Editing a minibinder against a flavin reductase family protein

The target is a flavin reductase family protein from a Chloroflexota bacterium, possibly a single domain of it. Its binding site combines strands and loops.

Target sequence: MAESTKELFRKVWGHFPTGVSVITFWEDDTHHAVHGITANSVCSVSLEPFLVLVCVDHKSRSFPILSKGKRFVMNFLAQHQSDASRFFAKSDSKENPPFEFGVSRLGQPTLKGACAAMDCEIVAKHLAGDHTIFVGKVEDIQDHGGEPLVFHRGKYVEVLPPKV

Starting minibinder, 92 residues: DYIELTFRRKRDDDTGRWVYVFTVYVVDDDTGREREVGRATIPADEDTQLLFSRRNDDDDGDDTVEVVYRRRDDDDGRWRRRVLRFDVRRRR

Predicted structure:
Amino acid sequence: MAESTKELFRKVWGHFPTGVSVITFWEDDTHHAVHGITANSVCSVSLEPFLVLVCVDHKSRSFPILSKGKRFVMNFLAQHQSDASRFFAKSDSKENPPFEFGVSRLGQPTLKGACAAMDCEIVAKHLAGDHTIFVGKVEDIQDHGGEPLVFHRGKYVEVLPPKV
Amino acid sequence: DYIELTFRRKRDDDTGRWVYVFTVYVVDDDTGREREVGRATIPADEDTQLLFSRRNDDDDGDDTVEVVYRRRDDDDGRWRRRVLRFDVRRRR
Repeated sequence: MAESTKELFRKVWGHFPTGVSVITFWEDDTHHAVHGITANSVCSVSLEPFLVLVCVDHKSRSFPILSKGKRFVMNFLAQHQSDASRFFAKSDSKENPPFEFGVSRLGQPTLKGACAAMDCEIVAKHLAGDHTIFVGKVEDIQDHGGEPLVFHRGKYVEVLPPKV
Repeated sequence: DYIELTFRRKRDDDTGRWVYVFTVYVVDDDTGREREVGRATIPADEDTQLLFSRRNDDDDGDDTVEVVYRRRDDDDGRWRRRVLRFDVRRRR
């Protein structure tokens, strides 16, 4: 299957609008450097226990760090955070993130300005082609609200408020 | 509204040493407008480790937001907990 088949696959997925997340985690036990990975391949998996998943490309510079780690925070981006989405989507960037972070009550970095953050323990990893599925058990939730960043047909788009 | 505690790790312009600059905001839920209500700096060298944050709300709308971290003492090499506290008064 040629590159035209990959283009069709991406085009078809483009008809399925998604939110955008950035998962954040410490580089190591010093808690100095924050790593992040942009992903829209996320899912609510279970309510008992609270489980989520994220699919992470093996090409990400941050994949080896996540794979050796124990925790991540899933941050749902707000509509004003397309720059963070682009920054953490770069698989080979060594730049220091130009963003502010929080520290969760469980000690993990969170991304300032996100609509919500879920602090997760990694409970399973499943190799799946050129990605790994990380299953996270949600141990803490911050809900800030606001308008979400949406990805549709390869573009960041705005969502109109519901009609009243 | 809600309280948001943030940090950046950066070099201090005056000393050249690494520091954490913590900033506390009160954020309007509806508009997203931020009001800075606290700021503090601690060393961010190899002898400092951020551990977690916590908050304690009361019924009067006053909050305490804390960053728990640890420092390694030069004298004996032992890590000791430290607390950076912000007393926040919402809507004042």

The site includes target strand residues W26 and F101 to S104, the loop around H31 and H32, and the charged loop residues E100 and K112. The binder meets it mainly through its first and fourth strands. All structures and outcomes here come from computation, not from experiment. Each round is made from, and compared with, the best design so far, and edits always name binder residues.

Q: What do E34W and D45S do to the starting design?

A: Predicted affinity falls sharply, and both edits are dropped. Binder E34, in strand 3, forms a salt bridge with target K112, while the backbone of loop residue D45 hydrogen bonds to target H32. The variant cannot be placed reliably. Losing the charge pair is a plausible cause, though D45S may contribute.

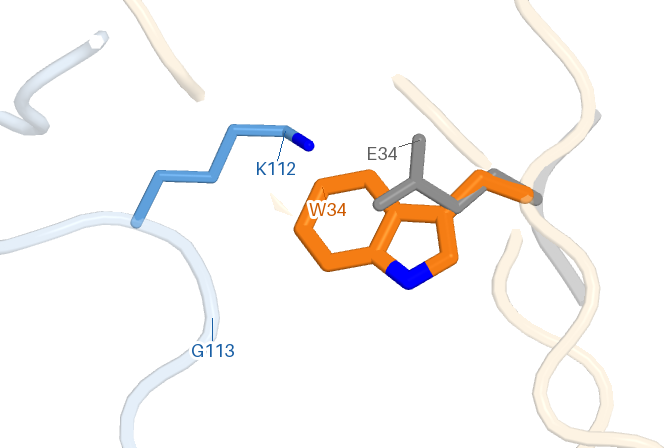
E34W is laid onto the earlier pose, with the old side chain gray, the new one orange, and target K112 and G113 blue. Throughout, dashed lines are the polar contacts of just the one model drawn; the discussion ignores those that don't recur across predictions.

Q: How does V19I fare?

A: It is predicted to be beneficial and is carried forward. Neither valine nor the larger isoleucine keeps steady contact with the target from this strand 2 position, so the contacts do not explain the gain.

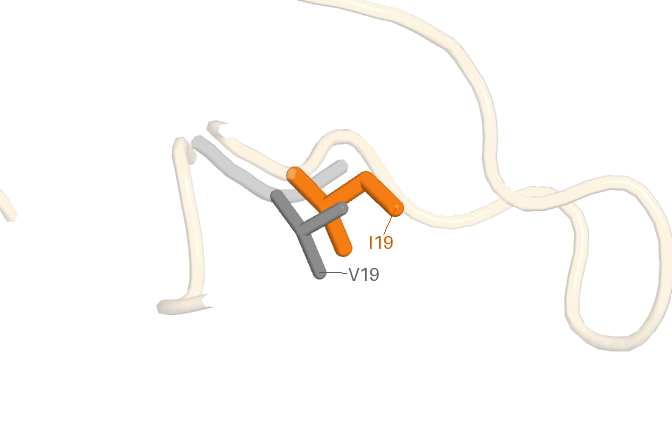
V19I is shown with no target residue close enough to draw.

Q: What follows from E4R with F7Y?

A: The variant is expected to be a much weaker binder and is set aside. Before these strand 1 edits, E4 rests against target K112 and hydrogen bonds to the G113 backbone. Binder F7 nestles among target W26, V34, F101, G102 and V103, with a backbone hydrogen bond to F101. Afterward, no reliable pose emerges. Arginine may repel the lysine, and the tyrosine hydroxyl may fit poorly in that nonpolar patch.

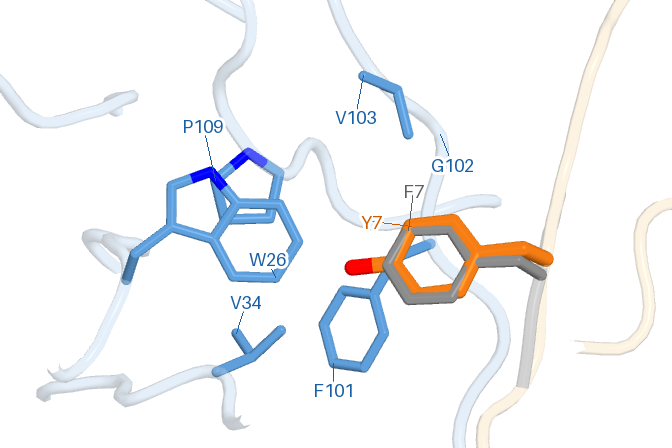
F7Y is shown with target W26, V34, F101, G102 and V103.

Q: What about F7R with Y25K?

A: This pair is predicted to be strongly deleterious and is not kept. F7R puts a charge where the ring meets the nonpolar patch. Y25K, in strand 2, removes a tyrosine that hydrogen bonds to target E100 and lies against target K112. Either could be responsible, and the variant's placement is uncertain.

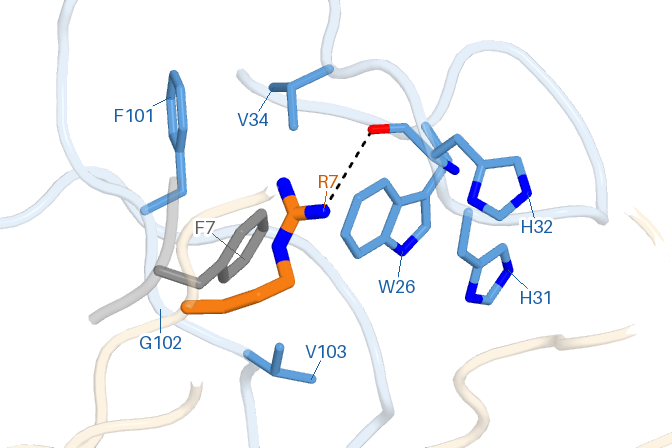
F7R appears among target W26, V34, F101 and V103.

Q: What happens with E46D and E66D?

A: Predicted affinity rises, and both edits join V19I. Each shortens an acidic side chain. Binder loop residue 46 only grazes target H32 before and after, and residue 66 in strand 5 has no lasting target contact, leaving the gain unexplained.

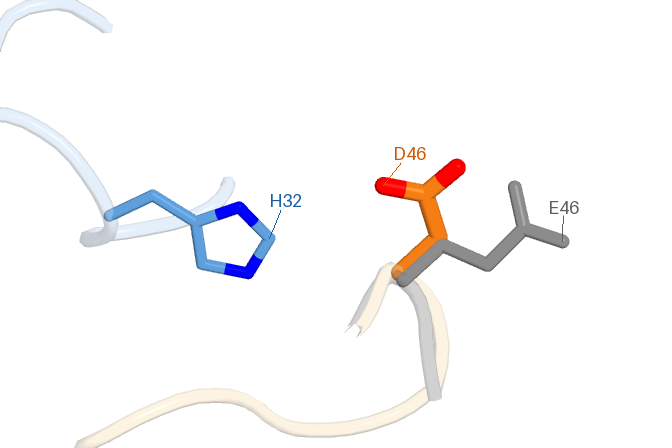
E46D is shown beside target H32.

Q: What is the effect of D62N?

A: It is predicted to be neutral and is not adopted. Neither residue engages the target steadily from strand 5, which may be why removing the charge matters little.

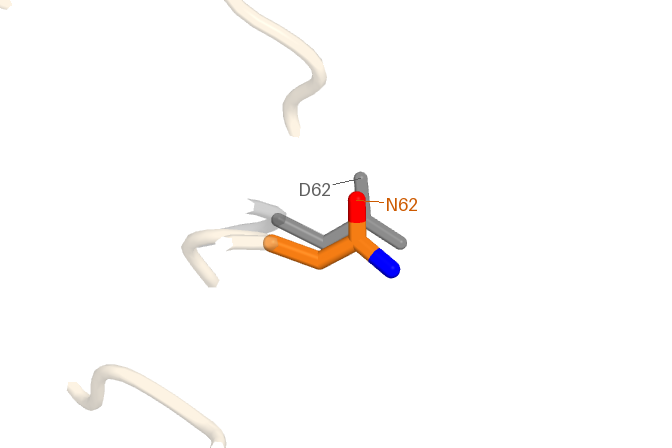
D62N appears with no target residue in drawing range.

Q: How does the design respond to T6D?

A: Predicted affinity falls steeply, so threonine stays. In strand 1, T6 hydrogen bonds to target E100 and sits against both E100 and K112. With aspartate, no dependable complex is modelled. The likely reason is that a hydroxyl able to donate a hydrogen bond gives way to a negative charge that repels the glutamate.

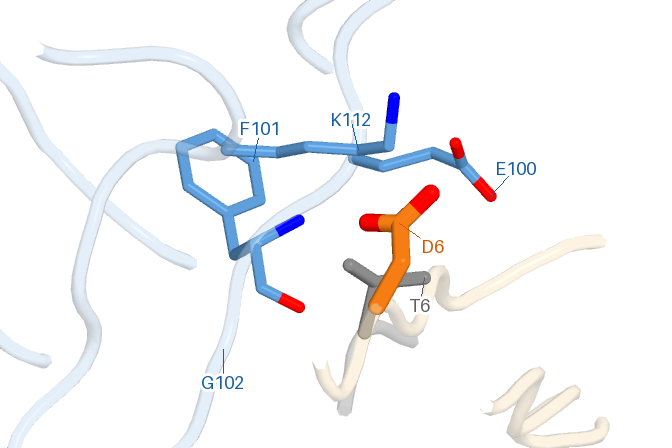
T6D is laid onto the earlier pose beside target E100, F101, G102 and K112.

Q: What do E34K and A44K do together?

A: They are predicted to be highly deleterious and are discarded. Binder E34 pairs with target K112, while loop residue A44 only brushes target H32. The variant has no trustworthy pose. Like the earlier tryptophan, lysine at 34 cannot keep the salt bridge, and it may add repulsion, but A44K could share the blame.

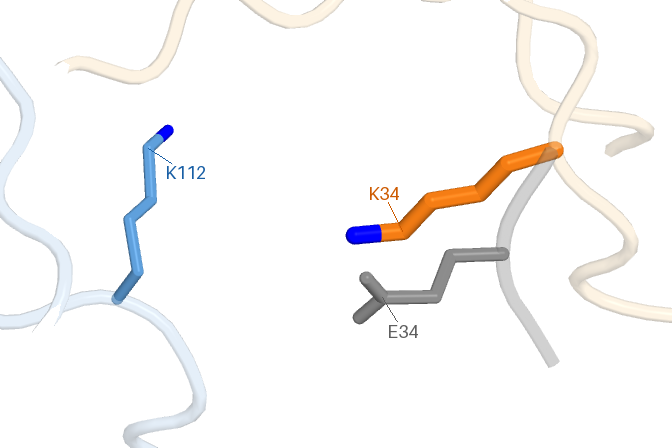
E34K is shown with target K112.

Q: How does a round with E4K and R8E turn out?

A: A far weaker binder is expected, and neither edit is kept. Beforehand, binder E4 hydrogen bonds to the target G113 backbone, and binder R8 lies against target E100. The new contacts cannot be assigned with confidence, but the reversals may set like charges together near target K112 and E100.

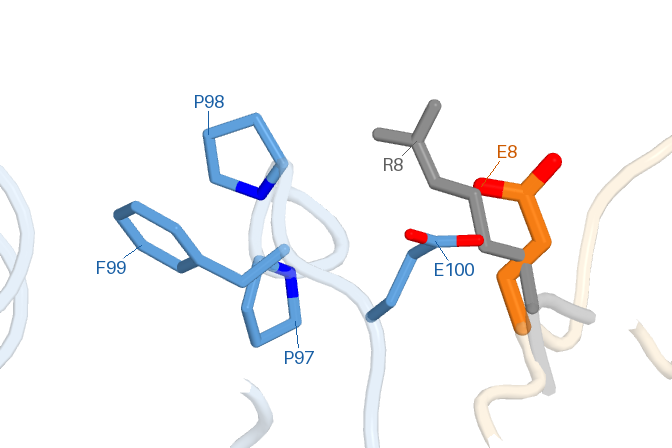
R8E is laid onto the earlier pose beside target P97, P98, F99 and E100.

Q: What comes of F7K with T48V?

A: Predicted affinity falls a long way, and the pair is dropped. T48, in strand 4, hydrogen bonds to target H32 through its backbone, which valine could in principle also do. Losing the F7 ring from the nonpolar patch therefore seems the likelier cause, although the edits are not separated and the variant cannot be positioned reliably.

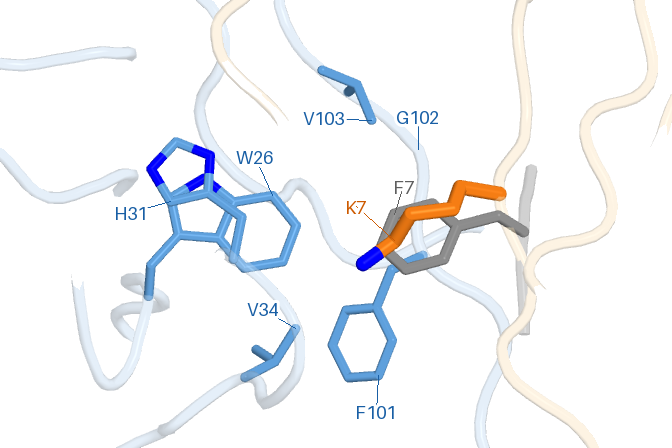
F7K is shown with target W26, V34, F101 and V103.

Q: What does D74R do?

A: Predicted affinity holds about level, and the best design so far stands. This binder loop position makes no steady target contact with either charge.

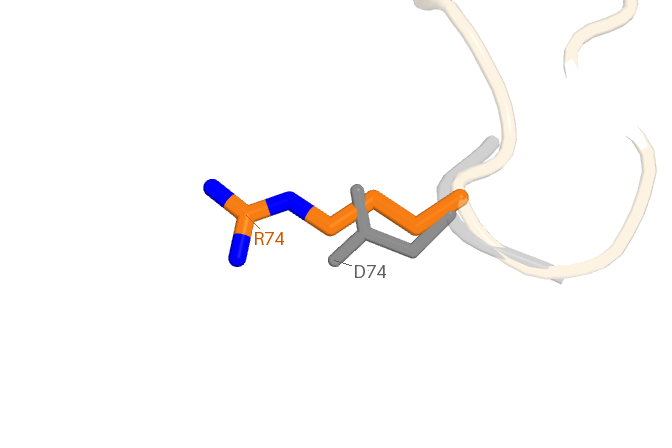
D74R is shown without target residues, as none is near enough.

Q: And D57R?

A: The edit is predicted to be neutral and is left out. Although position 57 belongs to strand 4, neither aspartate nor arginine there touches the target consistently.

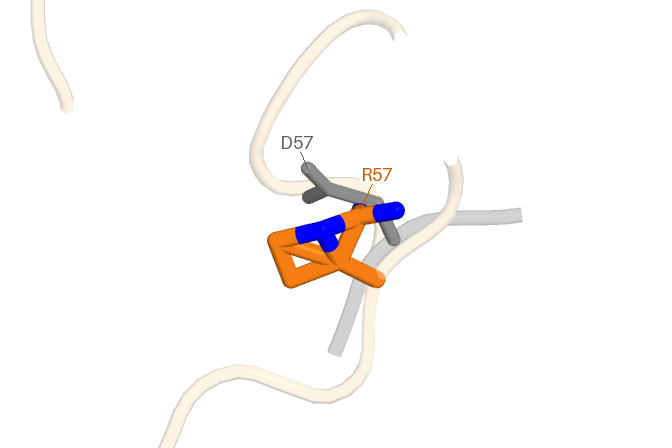
D57R appears with no target residue close enough to include.

Q: How do Y2E and R8Q fare?

A: The variant is expected to be a weaker binder and is not retained. Binder Y2 leans on target H144, which glutamate hardly reaches, and residue 8 shifts from target E100 to F99. Binder E4 also loses its hydrogen bond to target G113. New packing by binder F7, Q49 and L50, against target V34, T30 and W26 respectively, apparently does not compensate. Losing the positive charge near target E100 may be part of the cost.

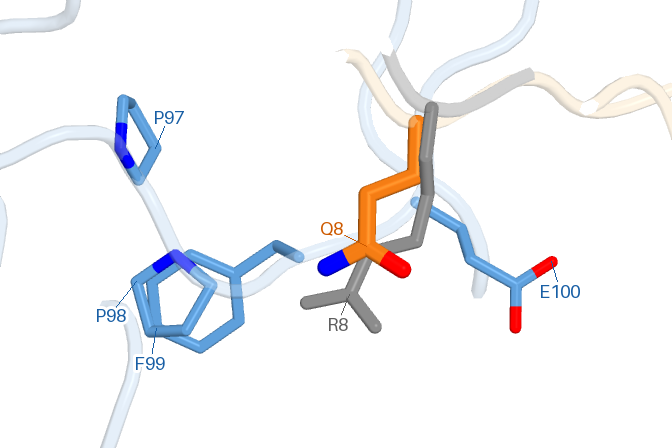
R8Q is shown with target P97, P98, F99 and E100.

Q: What results from Y20L with E36K?

A: Predicted affinity rises greatly, and both edits are carried forward. In strand 2, Y20 hydrogen bonds to the backbone of target H31, whereas leucine settles against target H32. Residue 36, in strand 3, has no steady target contact in either form.

Elsewhere, binder E4 gains a salt bridge with target K112, and binder F7 and R9 gain packing against target V34 and A33 respectively. Binder Y2 loses its packing with target H144, and the hydrogen bonds from binder E4 to target G113 and binder D45 to target H32 disappear. The smaller leucine may let the interface seat better, but its effect cannot be separated from that of E36K.

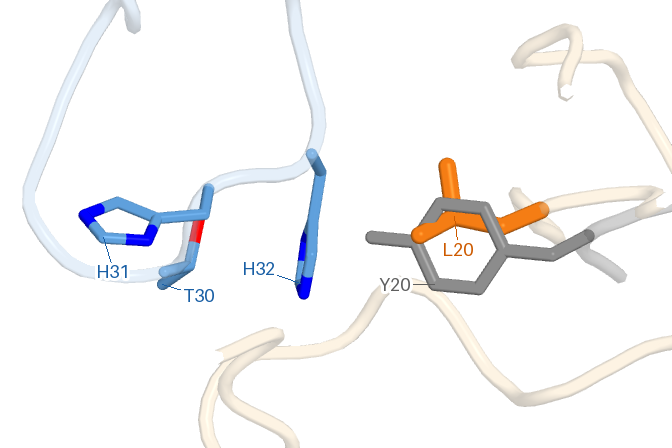
Y20L is shown beside target T30, H31 and H32.

Q: What happens with T6S and R8K?

A: Together they are predicted to be neutral, and they are not taken up. Serine keeps threonine's hydrogen bond to target E100 and its packing with E100 and K112, which suggests that the hydroxyl is what counts. Binder residue 8 stays positive but moves from target E100 to P98, and binder Y25 stops packing against E100.

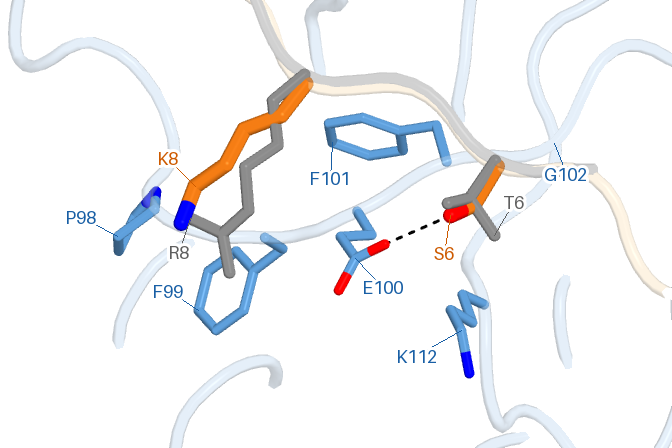
T6S and R8K appear with target P98, F99, E100 and K112.

Q: What is the effect of L5Q with L51I?

A: Predicted affinity falls, so both leucines stay. Binder residue 5 only skims target F101 and G102 either way, while residue 51 keeps a faint contact with target H31 and loses one with G107. Other binder residues give up more: Y25 its packing with target E100, Q49 its hydrogen bond to target D29, and L50 its packing with target W26. The edits may act indirectly, by shifting strands 1 and 4.

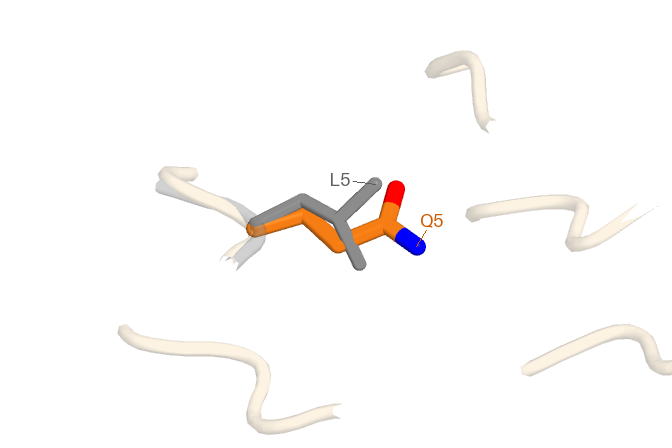
L5Q is shown with no target residue near enough to draw.

Q: How do A44N and S53W turn out?

A: They are predicted to be severely deleterious and are rejected. In the best design so far, A44 rests against target H32, and S53 in strand 4 touches target V103 and hydrogen bonds to its backbone. No convincing pose is found for the variant. Both small residues become larger, so crowding at either spot is plausible.

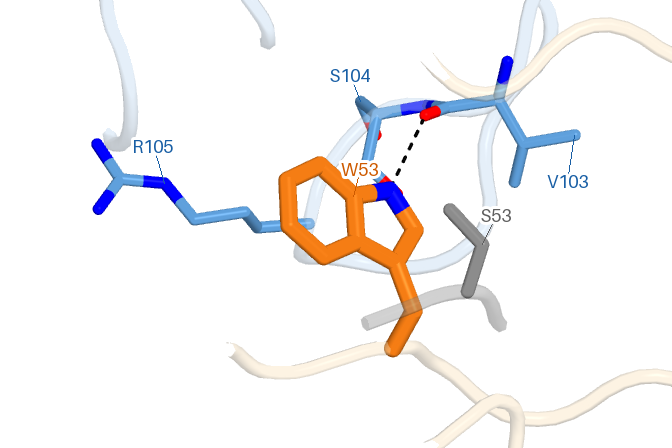
S53W is shown with target V103, S104 and R105.

Q: What do L50H and S53L do?

A: A weaker binder is expected, and the best design so far is unchanged. Histidine at 50 keeps leucine's packing with target W26 and H31 and its backbone hydrogen bonds to T30 and H31, and adds a bond to the H31 backbone. Leucine at 53, however, loses serine's hold on target V103. Binder F7 also loses contact with target G102, and binder Q49 its bond to target D29. Losing the small hydroxyl side chain at 53 could explain both this round and the previous one, though neither isolates it.

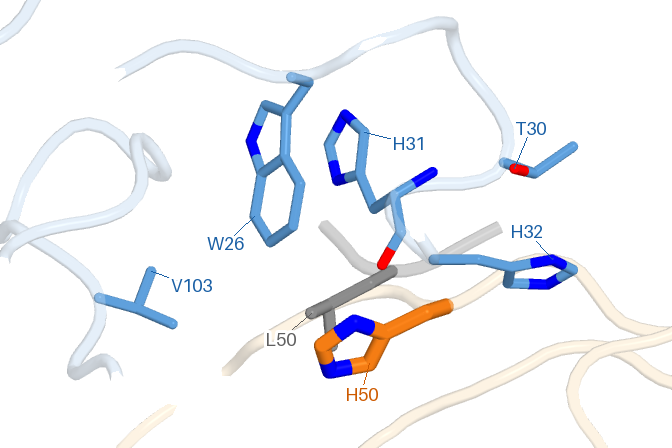
L50H is shown with target W26, T30, H31, H32 and V103.

The overall best design carries V19I, Y20L, E36K, E46D and E66D. Its interface is modelled with confidence, and it is expected to be a much stronger binder than the starting design.

Final sequence: DYIELTFRRKRDDDTGRWILVFTVYVVDDDTGRERKVGRATIPADDDTQLLFSRRNDDDDGDDTVDVVYRRRDDDDGRWRRRVLRFDVRRRR

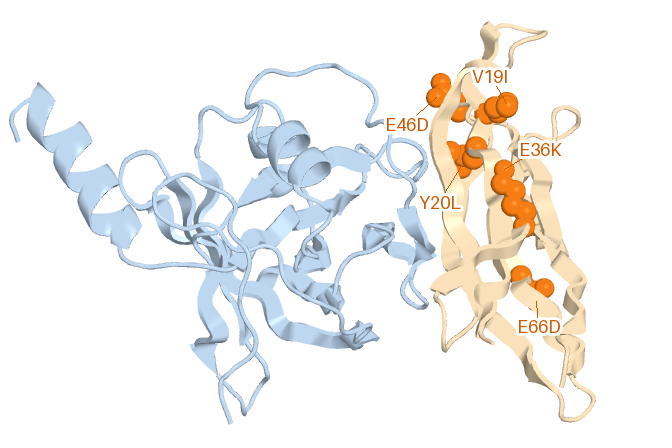
The whole final complex is shown with the target pale blue, the binder pale orange, and side chains that differ from the start as orange spheres.

Against this target, the predictions favor phenylalanine at binder position 7, facing the nonpolar patch around target W26, V34, F101 and V103. Near target E100, they favor a small hydroxyl side chain at 6, probably helped by a positive residue at 8 and tyrosine at 25. Glutamates at 4 and 34 complement target K112. Along the target loop from D29 to H32, binder residues 48 to 50 supply hydrogen bonds and packing, and leucine at 20 is favored, at least together with lysine at 36. Serine at 53 suits the backbone of target V103.

The clearest thing to avoid is aspartate at 6. Paired edits also argue against tyrosine or a positive charge at 7, charge reversals at 4, 8 and 34, and bulky residues at 53.